# Meeting dTTP/UTP Pyrophosphatase at Its Leucine Patch

## The site and the starting binder

One leucine on the target meets more of the binder than any other residue at this site, and much of the interface is arranged around it. The target is dTTP/UTP pyrophosphatase from Bacillota, an enzyme that hydrolyzes nucleoside triphosphates, and the sequence shown may be one domain of it. The binder is a 64-residue minibinder. Nothing here has been measured in a laboratory: the structures are predicted, and each effect is a computer model's judgment of the interface.

Target sequence: MKPILLASQSPRRKQLLDQVGITFTVKPSDYEEDHSLALPPTELVQQLAYEKARDVFVREEKQNSIIIGADTLVALDDEVLGKPRDDHDAKQMLMRLSGKKHQVHTGVAILSSTQESRFTESADVYFYPLTESEIDAYIKSGEPADKAGAYGIQGLGATLVERIEGDYFSIVGLPIAKVVRVIKNHY

Starting binder sequence: QEIFADLSDEELEARLSFLLVVLEESGDPDRRRKAVRLIREILRQNPGNRRWREEYEEVLKRYQ

Backbone model:
């Protein structure tokens, strides 16, 4: 099998690949993400995943490698919710998500010298109704500060989520079953 | 996987405080069970913190 390079520094994506026994190396992308592009969330996340993978692919051009790029977005009513700028922004995001359904989209790009695959995996996430005091305490924990939509489904965020419809692993950061199948079948 | 690995005691204290809010304010048994599991996980990963063990094990008795 060709060497696999992960064009992501996400600890969660590393852990997901480790879980399934894939041997890989992390090669961080230098691509500057632009979440303000005028694309629907499902297309945006796929484009960002592709650009990350392509940046690494170009730098590794003469290697016979498989490059995995990924990007994850939180969307409410087709509005992308990025990382909160501060605690006030995090509170506004969590108040908007409270008691509602939203989407998590993960885009994946898998590149080699002979093959290109791109896809988006989407999941619905349903929040419990949240009180203001628990939102304030969650923000004070520090967990939401570096996460899209001001939460992560692992850790404390598991107590915010009532249920999901779709692939849990894509919400974490990588649709690992589909990634493995695409690589095995086409690479 | 170690969900709470590499956090300072101050960071873990804040996480325990959030979980206590969920236990005290939620009427939903499923949310309470999730919060109990996470408190237990933090205690399991930090067996040397006697204050947490004494304080939160008493809390956990109330929500078994």
């Amino acid at each position: 099998m060709k060497p696999i390079l992960l064009a992501s520094q996400s600890p969660r994506r590393k852990q997901l690949l480790d879980q399934v026994g894939i041997t890989f190396t992390v090669k961080p992308s230098d691509y500057e993400e632009d979440h303000s592009l005028a694309l629907p969330p499902t297309e945006l996340v796929q484009q960002l995943a592709y650009e990350k993978a392509r940046d690494v692919f170009v730098r590794e051009e003469k290697q016979n490698s498989i490059i995995i790029g990924a990007d994850t977005l939180v969307a409410l009513d087709d509005e992308v919710l990025g990382k909160p700028r501060d605690d006030h922004d995090a509170k506004q995001m969590l108040m908007r998500l409270s008691g509602k359904k939203h989407q998590v989209h993960t885009g994946v790009a898998i590149l080699s010298s002979t093959q290109e695959s791109r896809f988006t995996e989407s999941a619905d996430v349903y929040f419990y109704p949240l009180t203001e005091s628990e939102i304030d305490a969650y923000i004070k924990s520090g967990e939401p500060a570096d996460k899209a939509g001001a939460y992560g489904i692992q850790g404390l965020g598991a107590t915010l989520v009532e249920r999901i419809e779709g692939d849990y692993f894509s919400i974490v950061g990588l649709p690992i079953a589909k990634v493995v199948r695409v690589i095995k079948n086409h690479y | 996987q170690e969900i709470f690995a590499d956090l300072s005691d101050e960071e873990l204290e804040a996480r325990l405080s959030f979980l206590l809010v969920v236990l005290e304010e939620s009427g939903d048994p499923d949310r309470r069970r999730k919060a109990v599991r996470l408190i237990r996980e933090i205690l399991r990963q930090n067996p040397g913190n006697r204050r947490w063990r004494e304080e939160y094990e008493e809390v956990l008795k109330r929500y078994q």

The central leucine is the target's Leu156. In the starting model, the binder's Phe4, Arg15, Phe18 and Leu19 all rest against it. To one side, Arg15 forms a salt bridge with the target's Glu143. To the other, the binder's Arg31 pairs with Glu134, Glu25 hydrogen-bonds to Thr131 and Ser133, and the Lys34 side chain hydrogen-bonds to the backbone of Ala158 and Val161. The site is therefore a nonpolar center with charged and polar edges.

## The Glu143 edge and the Leu156 patch

The first step combines arginine 15 to lysine with leucine 38 to phenylalanine. Arg15, on the binder's first helix, lies against Glu143 and Leu156 and holds the salt bridge. Leu38, on the second helix, only brushes Gly155, Leu156 and Thr159. Relative to the starting design, the pair seems, by prediction, to favor complex formation with the target, so both substitutions carry forward as the current lead. Lys15 keeps the salt bridge and the Leu156 contact, and its side chain adds a hydrogen bond to the backbone of Ser141. Phe38 now lies against Gly155, Leu156, Ala158 and Thr159, while Ala14 loses its contact with Ser141. The larger aromatic ring probably covers more nonpolar surface, though the pair does not show which substitution matters more.

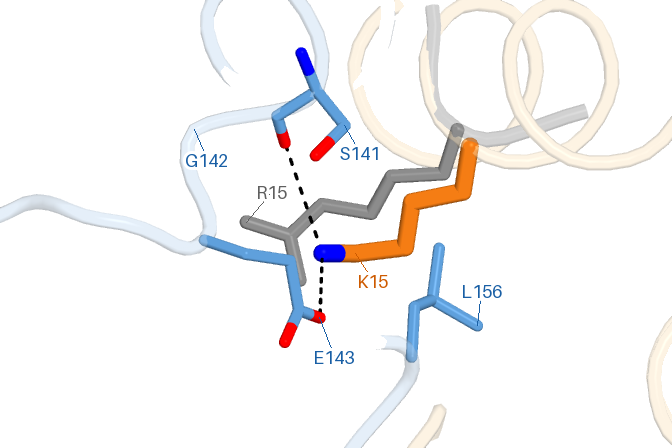
Arginine 15 to lysine, with the old side chain in gray, the new one in orange, and the target's Ser141, Gly142, Glu143 and Leu156 in blue. Throughout, dashed lines are the polar contacts of just the one model drawn; the text follows the consensus of the predictions, so the two can differ.

The next step changes lysine 15 to asparagine and lysine 34 to threonine. Lys15 has the contacts just described. Lys34, on the second helix, lies along Thr159 and hydrogen-bonds to the backbone of Ala158 and Val161. Carrying both substitutions, the binder is predicted to bind worse than the current lead, which stays as it is. Asn15 keeps only Leu156, and Thr34 keeps only Thr159. The likely cost is the combined loss of two positive charges and their polar contacts; the two sites cannot be judged separately.

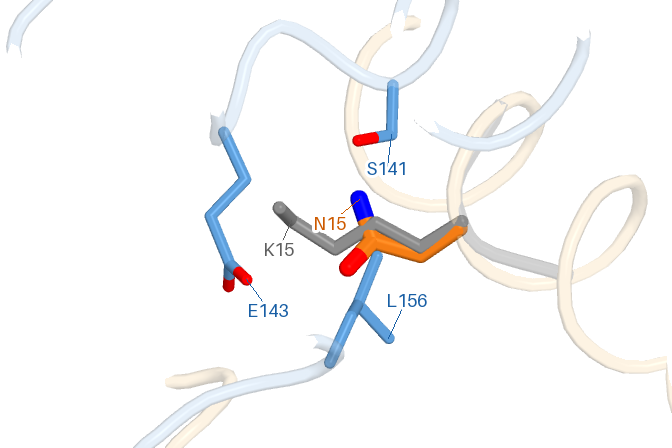
Lysine 15 to asparagine, shown with the target's Ser141, Glu143 and Leu156.

## From Thr131 and Ser133 back to Glu143

Alanine 14 to threonine and glutamate 25 to isoleucine come together. Ala14 lightly touches the target's Lys140 and Ser141, while Glu25, near the end of the first helix, hydrogen-bonds to Thr131 and Ser133. Note: this pair is expected to weaken the complex with the target by a large margin, and neither substitution is kept. Thr14 makes only light contacts, now including Ala137. Ile25 sits against Glu134 and makes neither hydrogen bond. A nonpolar side chain cannot replace those bonds, which may explain much of the drop, although Thr14 could contribute.

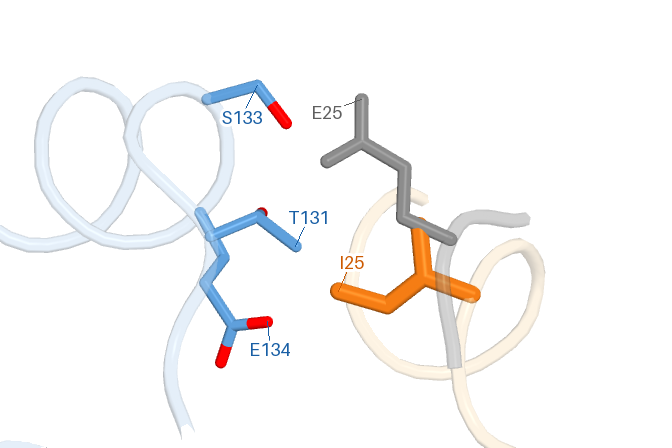
Glutamate 25 to isoleucine, shown with the target's Thr131, Ser133 and Glu134.

The following step pairs lysine 15 to tyrosine with lysine 34 to arginine. In the current lead, Lys15 still bridges to Glu143 and Lys34 still reaches the backbone of Ala158 and Val161. If you make both substitutions in this binder, predicted binding to the target goes down sharply, and the lead is unchanged. Tyr15 touches Ser141 and Leu156 and hydrogen-bonds to Glu143. Arg34 keeps both backbone hydrogen bonds and adds one to Tyr128. However, Phe38 loses its contacts with Gly155, Leu156 and Ala158. That lost nonpolar contact is a plausible reason, but the model does not show which new side chain causes it.

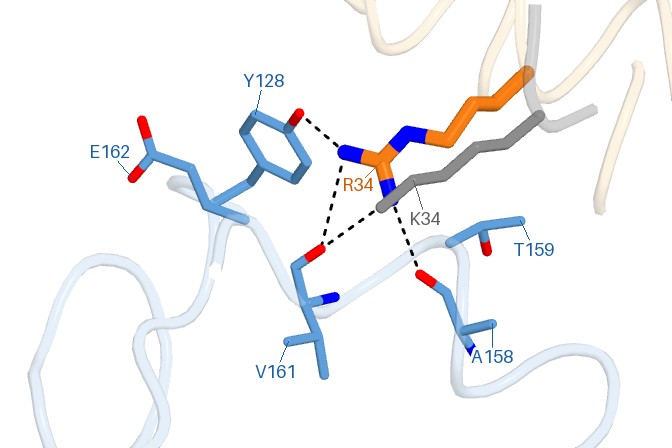
Lysine 34 to arginine, shown with the target's Tyr128, Ala158, Thr159, Val161 and Glu162.

Lysine 15 to alanine is tried next, along with valine 36 to leucine. Lys15 has its salt bridge, its hydrogen bond and its Leu156 contact to lose; Val36, on the second helix, has no steady contact with the target. Relative to the current lead, the pair seems to leave predicted complex formation unaffected, and the lead stands. Ala15 retains only Leu156, Leu36 still finds no steady partner, and Ala14 regains Ser141. The contacts do not explain why losing the Glu143 salt bridge costs nothing here.

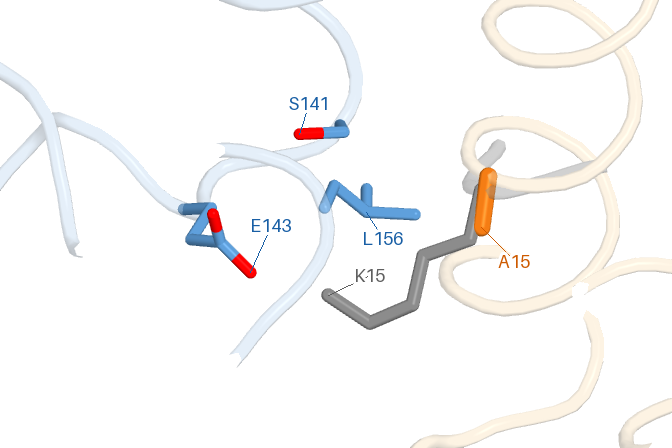
Lysine 15 to alanine, shown with the target's Ser141, Glu143 and Leu156.

## The nonpolar face around Ala137 and Tyr138

Phenylalanine 18 to leucine now joins lysine 34 to tryptophan. Phe18, midway along the first helix, lies against the target's Ala137, Tyr138, Leu156 and Leu160. Lys34 keeps its contacts near Thr159. Carrying both substitutions, the binder is predicted to bind far worse than the current lead, which is retained. The model does not settle on a reliable placement, so no new contacts can be read. Leucine is smaller than phenylalanine and lacks its aromatic ring, so it may fill this nonpolar face poorly, but Trp34 is an equally open suspect.

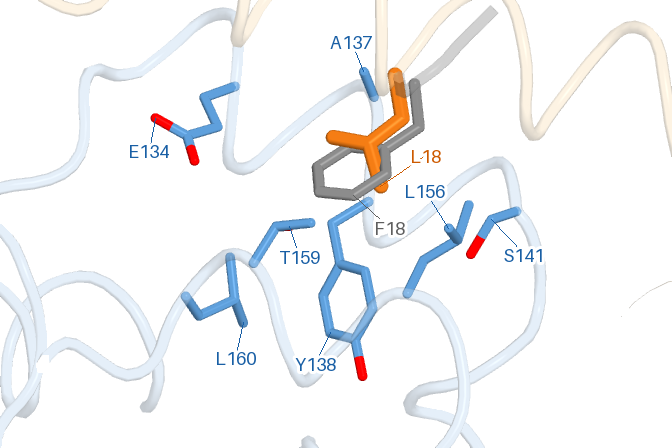
Phenylalanine 18 to leucine, shown with the target's Glu134, Ala137, Tyr138, Ser141, Leu156, Thr159 and Leu160.

The same change, phenylalanine 18 to leucine, returns with phenylalanine 38 to isoleucine. Phe18 covers the face just described, and Phe38 covers Gly155, Leu156, Ala158 and Thr159. Note: together they are expected to weaken the complex with the target greatly, and the lead does not move. Again no dependable placement emerges. Both substitutions give up an aromatic ring for a smaller side chain, so reduced nonpolar cover is a reasonable inference, without a way to divide the loss.

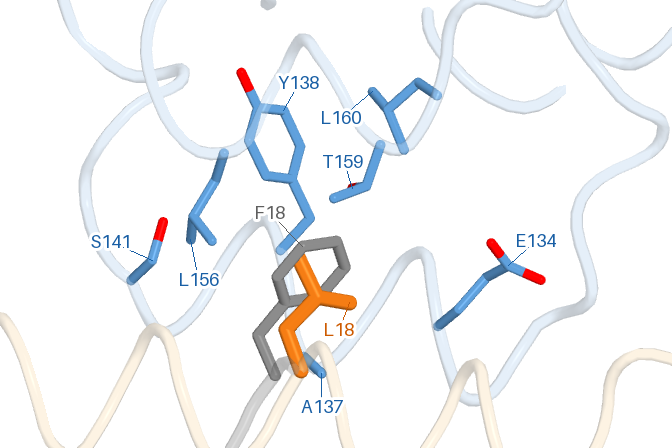
Phenylalanine 18 to leucine, this time made alongside the change at position 38, with the target's Glu134, Ala137, Tyr138, Ser141, Leu156, Thr159 and Leu160.

Next come leucine 19 to phenylalanine and glutamate 25 to alanine. Leu19 rests against Leu156, one residue along the helix from Phe18, and Glu25 hydrogen-bonds to Thr131 and Ser133. If you make both substitutions in this binder, predicted binding falls by a large amount, so neither is adopted. The placement is too uncertain to list new contacts. Alanine's side chain cannot form the hydrogen bonds that glutamate does, which may contribute; the bulkier Phe19 may as well.

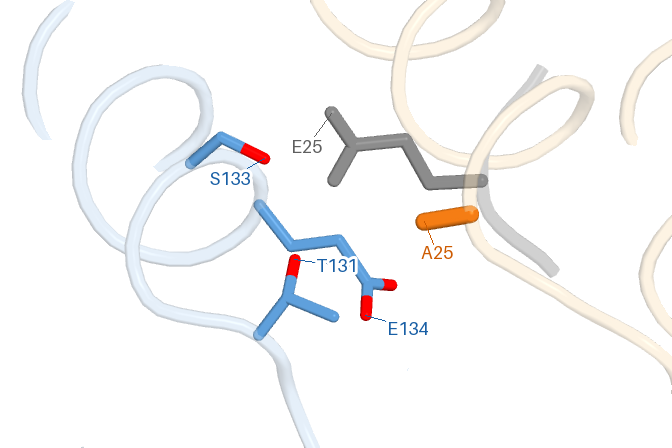
Glutamate 25 to alanine, shown with the target's Thr131, Ser133 and Glu134.

Phenylalanine 18 to glutamate is then combined with glutamate 25 to lysine. The old residues are the aromatic against Ala137, Tyr138, Leu156 and Leu160, and the hydrogen-bonding partner of Thr131 and Ser133. Relative to the current lead, the pair seems to strongly disfavor predicted complex formation with the target, and the lead remains. No trustworthy placement is available. A charged side chain is probably a poor match for the largely nonpolar surroundings of position 18, but the charge reversal at position 25 is not separated from it.

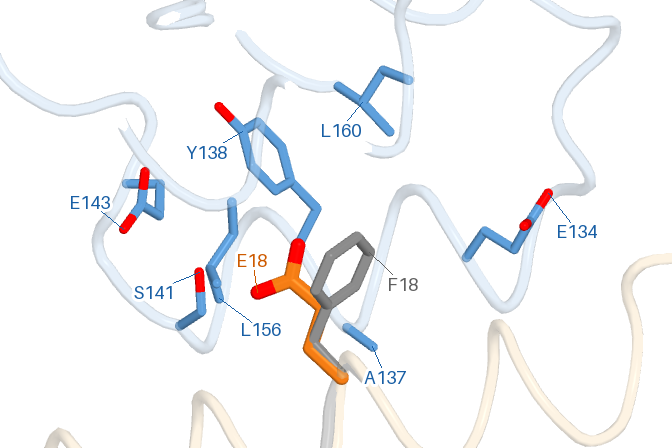
Phenylalanine 18 to glutamate, with the variant laid onto the earlier design's pose beside the target's Glu134, Ala137, Tyr138, Ser141, Glu143, Leu156 and Leu160.

## Around Leu156 and Glu134

Leucine 19 to valine comes with valine 22 to isoleucine. Leu19 touches Leu156, while Val22 lightly meets Glu134 and Thr159. Carrying both substitutions, the binder is predicted to bind like the current lead, and neither is carried forward. Val19 still meets Leu156, and Ile22 rests more firmly against Glu134. Elsewhere, Glu25 loses its hydrogen bond to Thr131 and Asp28 loses its contact with Tyr128. Valine remains nonpolar, which probably helps preserve the Leu156 contact.

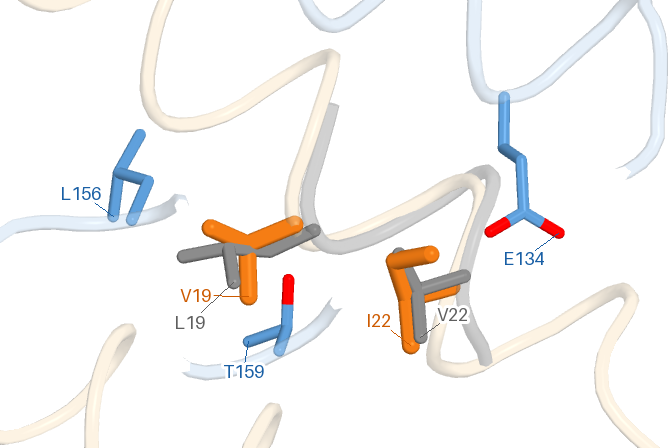
Leucine 19 to valine and valine 22 to isoleucine, shown with the target's Glu134, Leu156 and Thr159.

The next pair is isoleucine 3 to leucine and lysine 15 to proline. Ile3, in the loop before the first helix, grazes the target's Gln154 and Gly155; Lys15 has its salt bridge, backbone hydrogen bond and Leu156 contact. Note: the pair is expected to weaken the complex with the target, and the lead holds. Leu3 grazes only Gln154, and Pro15 touches Ser141 and Leu156 without the polar contacts. Since Ala15 also gave those up at no predicted cost, proline's poor fit within a helix is a more likely reason than the lost contacts alone.

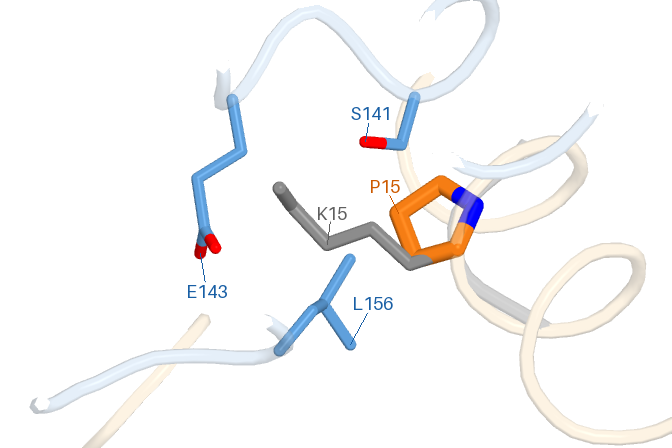
Lysine 15 to proline, shown with the target's Ser141, Glu143 and Leu156.

Valine 21 to isoleucine is now joined by phenylalanine 38 to leucine, which restores the starting residue at position 38. Val21 lies against Glu134 and Ala137; Phe38 spans Gly155, Leu156, Ala158 and Thr159. If you make both substitutions in this binder, predicted binding to the target goes up, and both enter the new current lead, alongside Lys15. Ile21 rests against Glu134, Leu38 touches Leu156, and Phe4 gains Gly155. Yet Lys15 loses its hydrogen bond to Ser141, and Lys34 loses Ala158 and Thr159. With fewer contacts overall, the interface does not explain the gain.

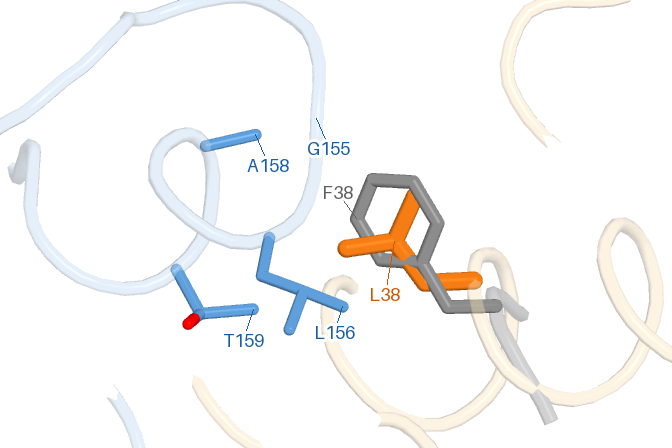
Phenylalanine 38 to leucine, shown with the target's Gly155, Leu156, Ala158 and Thr159.

## The Gly155 loop, the Lys140 side and the Tyr128 end

Phenylalanine 4 to leucine is paired with alanine 14 to glutamine. Phe4, in the binder's opening loop, rests against Gly155 and Leu156; Ala14 lightly touches Lys140 and Ser141. Relative to the current lead, the pair seems to strongly disfavor predicted complex formation, and neither substitution is retained. Leu4 has no steady contact, while Gln14 lies against Lys140 and Lys34 recovers Thr159. The smaller, non-aromatic Leu4 probably fails to cover Leu156, though a cost from Gln14 cannot be excluded.

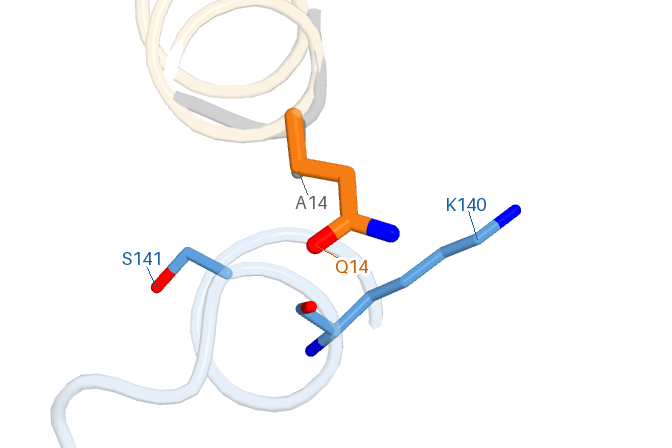
Alanine 14 to glutamine, shown with the target's Lys140 and Ser141.

Lysine 15 to arginine, a return to the starting residue, is tested with leucine 19 to phenylalanine. Lys15 bridges to Glu143 and touches Leu156, which Leu19 also contacts. Carrying both substitutions, the binder is predicted to bind far worse than the current lead, and nothing changes hands. The model gives no reliable placement. Arginine keeps the positive charge, so the added bulk of Phe19 is the likelier problem, but this pair does not isolate it.

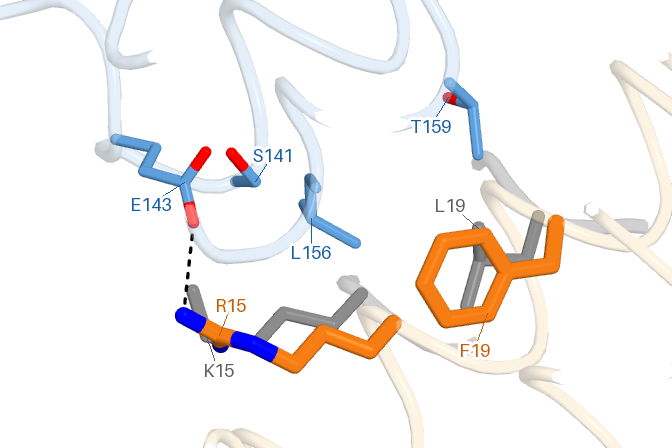
Lysine 15 to arginine and leucine 19 to phenylalanine, shown with the target's Ser141, Glu143, Leu156 and Thr159.

Isoleucine 3 to proline and lysine 34 to leucine follow. Ile3 now grazes the target's Gln15 and Gly155, and Lys34 hydrogen-bonds to the backbone of Val161. Note: the pair is expected to weaken the complex with the target, leaving the lead in place. Pro3 has no steady contact, Leu34 lies against Ala158 and Thr159, and Phe18 loses Glu134. Leucine's nonpolar side chain cannot make the lysine's hydrogen bond, a possible reason that leaves Pro3's share unknown.

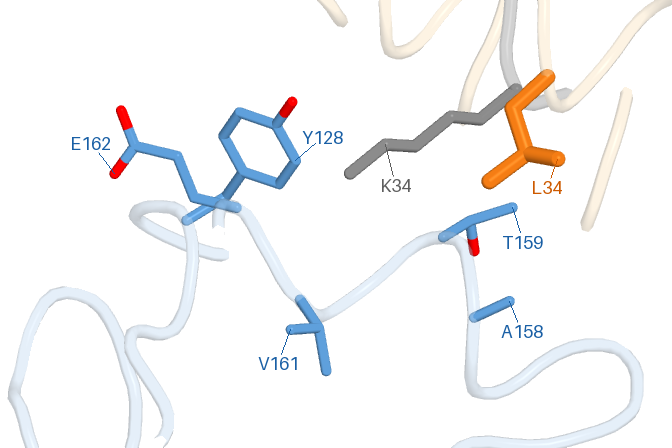
Lysine 34 to leucine, shown with the target's Tyr128, Ala158, Thr159, Val161 and Glu162.

Lysine 15 to asparagine returns, now with aspartate 28 to leucine. Lys15 holds Glu143 and Leu156, while Asp28, in the loop between the helices, only skims Tyr128. If you make both substitutions in this binder, predicted binding drops sharply, so the lead is kept. Asn15 retains Leu156 but not the salt bridge, Leu28 rests against Tyr128, and Lys34 regains Thr159 while Phe4 loses Gly155. These mixed changes do not account for so large a drop.

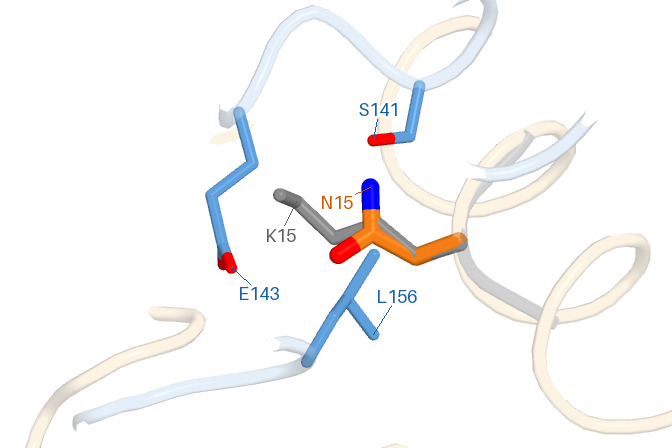
Lysine 15 to asparagine in the later lead, shown with the target's Ser141, Glu143 and Leu156.

## The finished interface

The last lead is the best design overall, and it is predicted to bind better than the starting binder. It differs at just two positions, Lys15 and Ile21, because position 38 is leucine again.

Final binder sequence: QEIFADLSDEELEAKLSFLLIVLEESGDPDRRRKAVRLIREILRQNPGNRRWREEYEEVLKRYQ

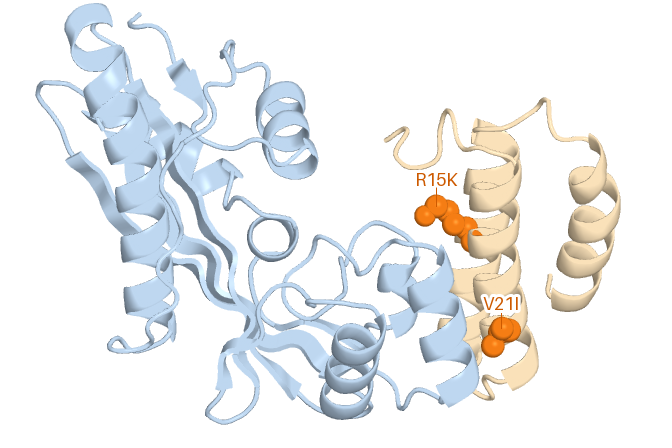
The whole final complex, with the target in pale blue, the binder in pale orange, and the side chains that differ from the start, Lys15 and Ile21, as orange spheres.

## What this target wants from a binder

The predictions favor nonpolar cover over Leu156, with aromatic side chains at binder positions 4 and 18. Every tested replacement of Phe18, and the one of Phe4, belongs to a pair with a large predicted loss. Position 19 appears to want a modest aliphatic residue: valine is tolerated in its pair, while phenylalanine appears in two poor ones. Position 38 is less settled, since both leucine and phenylalanine occur in improved designs.

At the edges, polar chemistry matters. Keep Glu25 for Thr131 and Ser133, despite its like charge near Glu134; isoleucine, alanine and lysine all come with large predicted losses. Keep Lys34 too, since threonine, arginine, tryptophan and leucine all appear in weaker pairs, and arginine's case shows that positive charge alone may not suffice. Arg31, which bridges to Glu134, is untested and worth preserving.

Position 15 suits lysine facing Glu143, but the salt bridge is not clearly essential, because alanine holds level in its pair. Asparagine, tyrosine and proline are less promising there. Ile21 is sensible to keep, though its benefit is never separated from the change at position 38. Above all, avoid shrinking or charging position 18, and test the doubtful substitutions singly.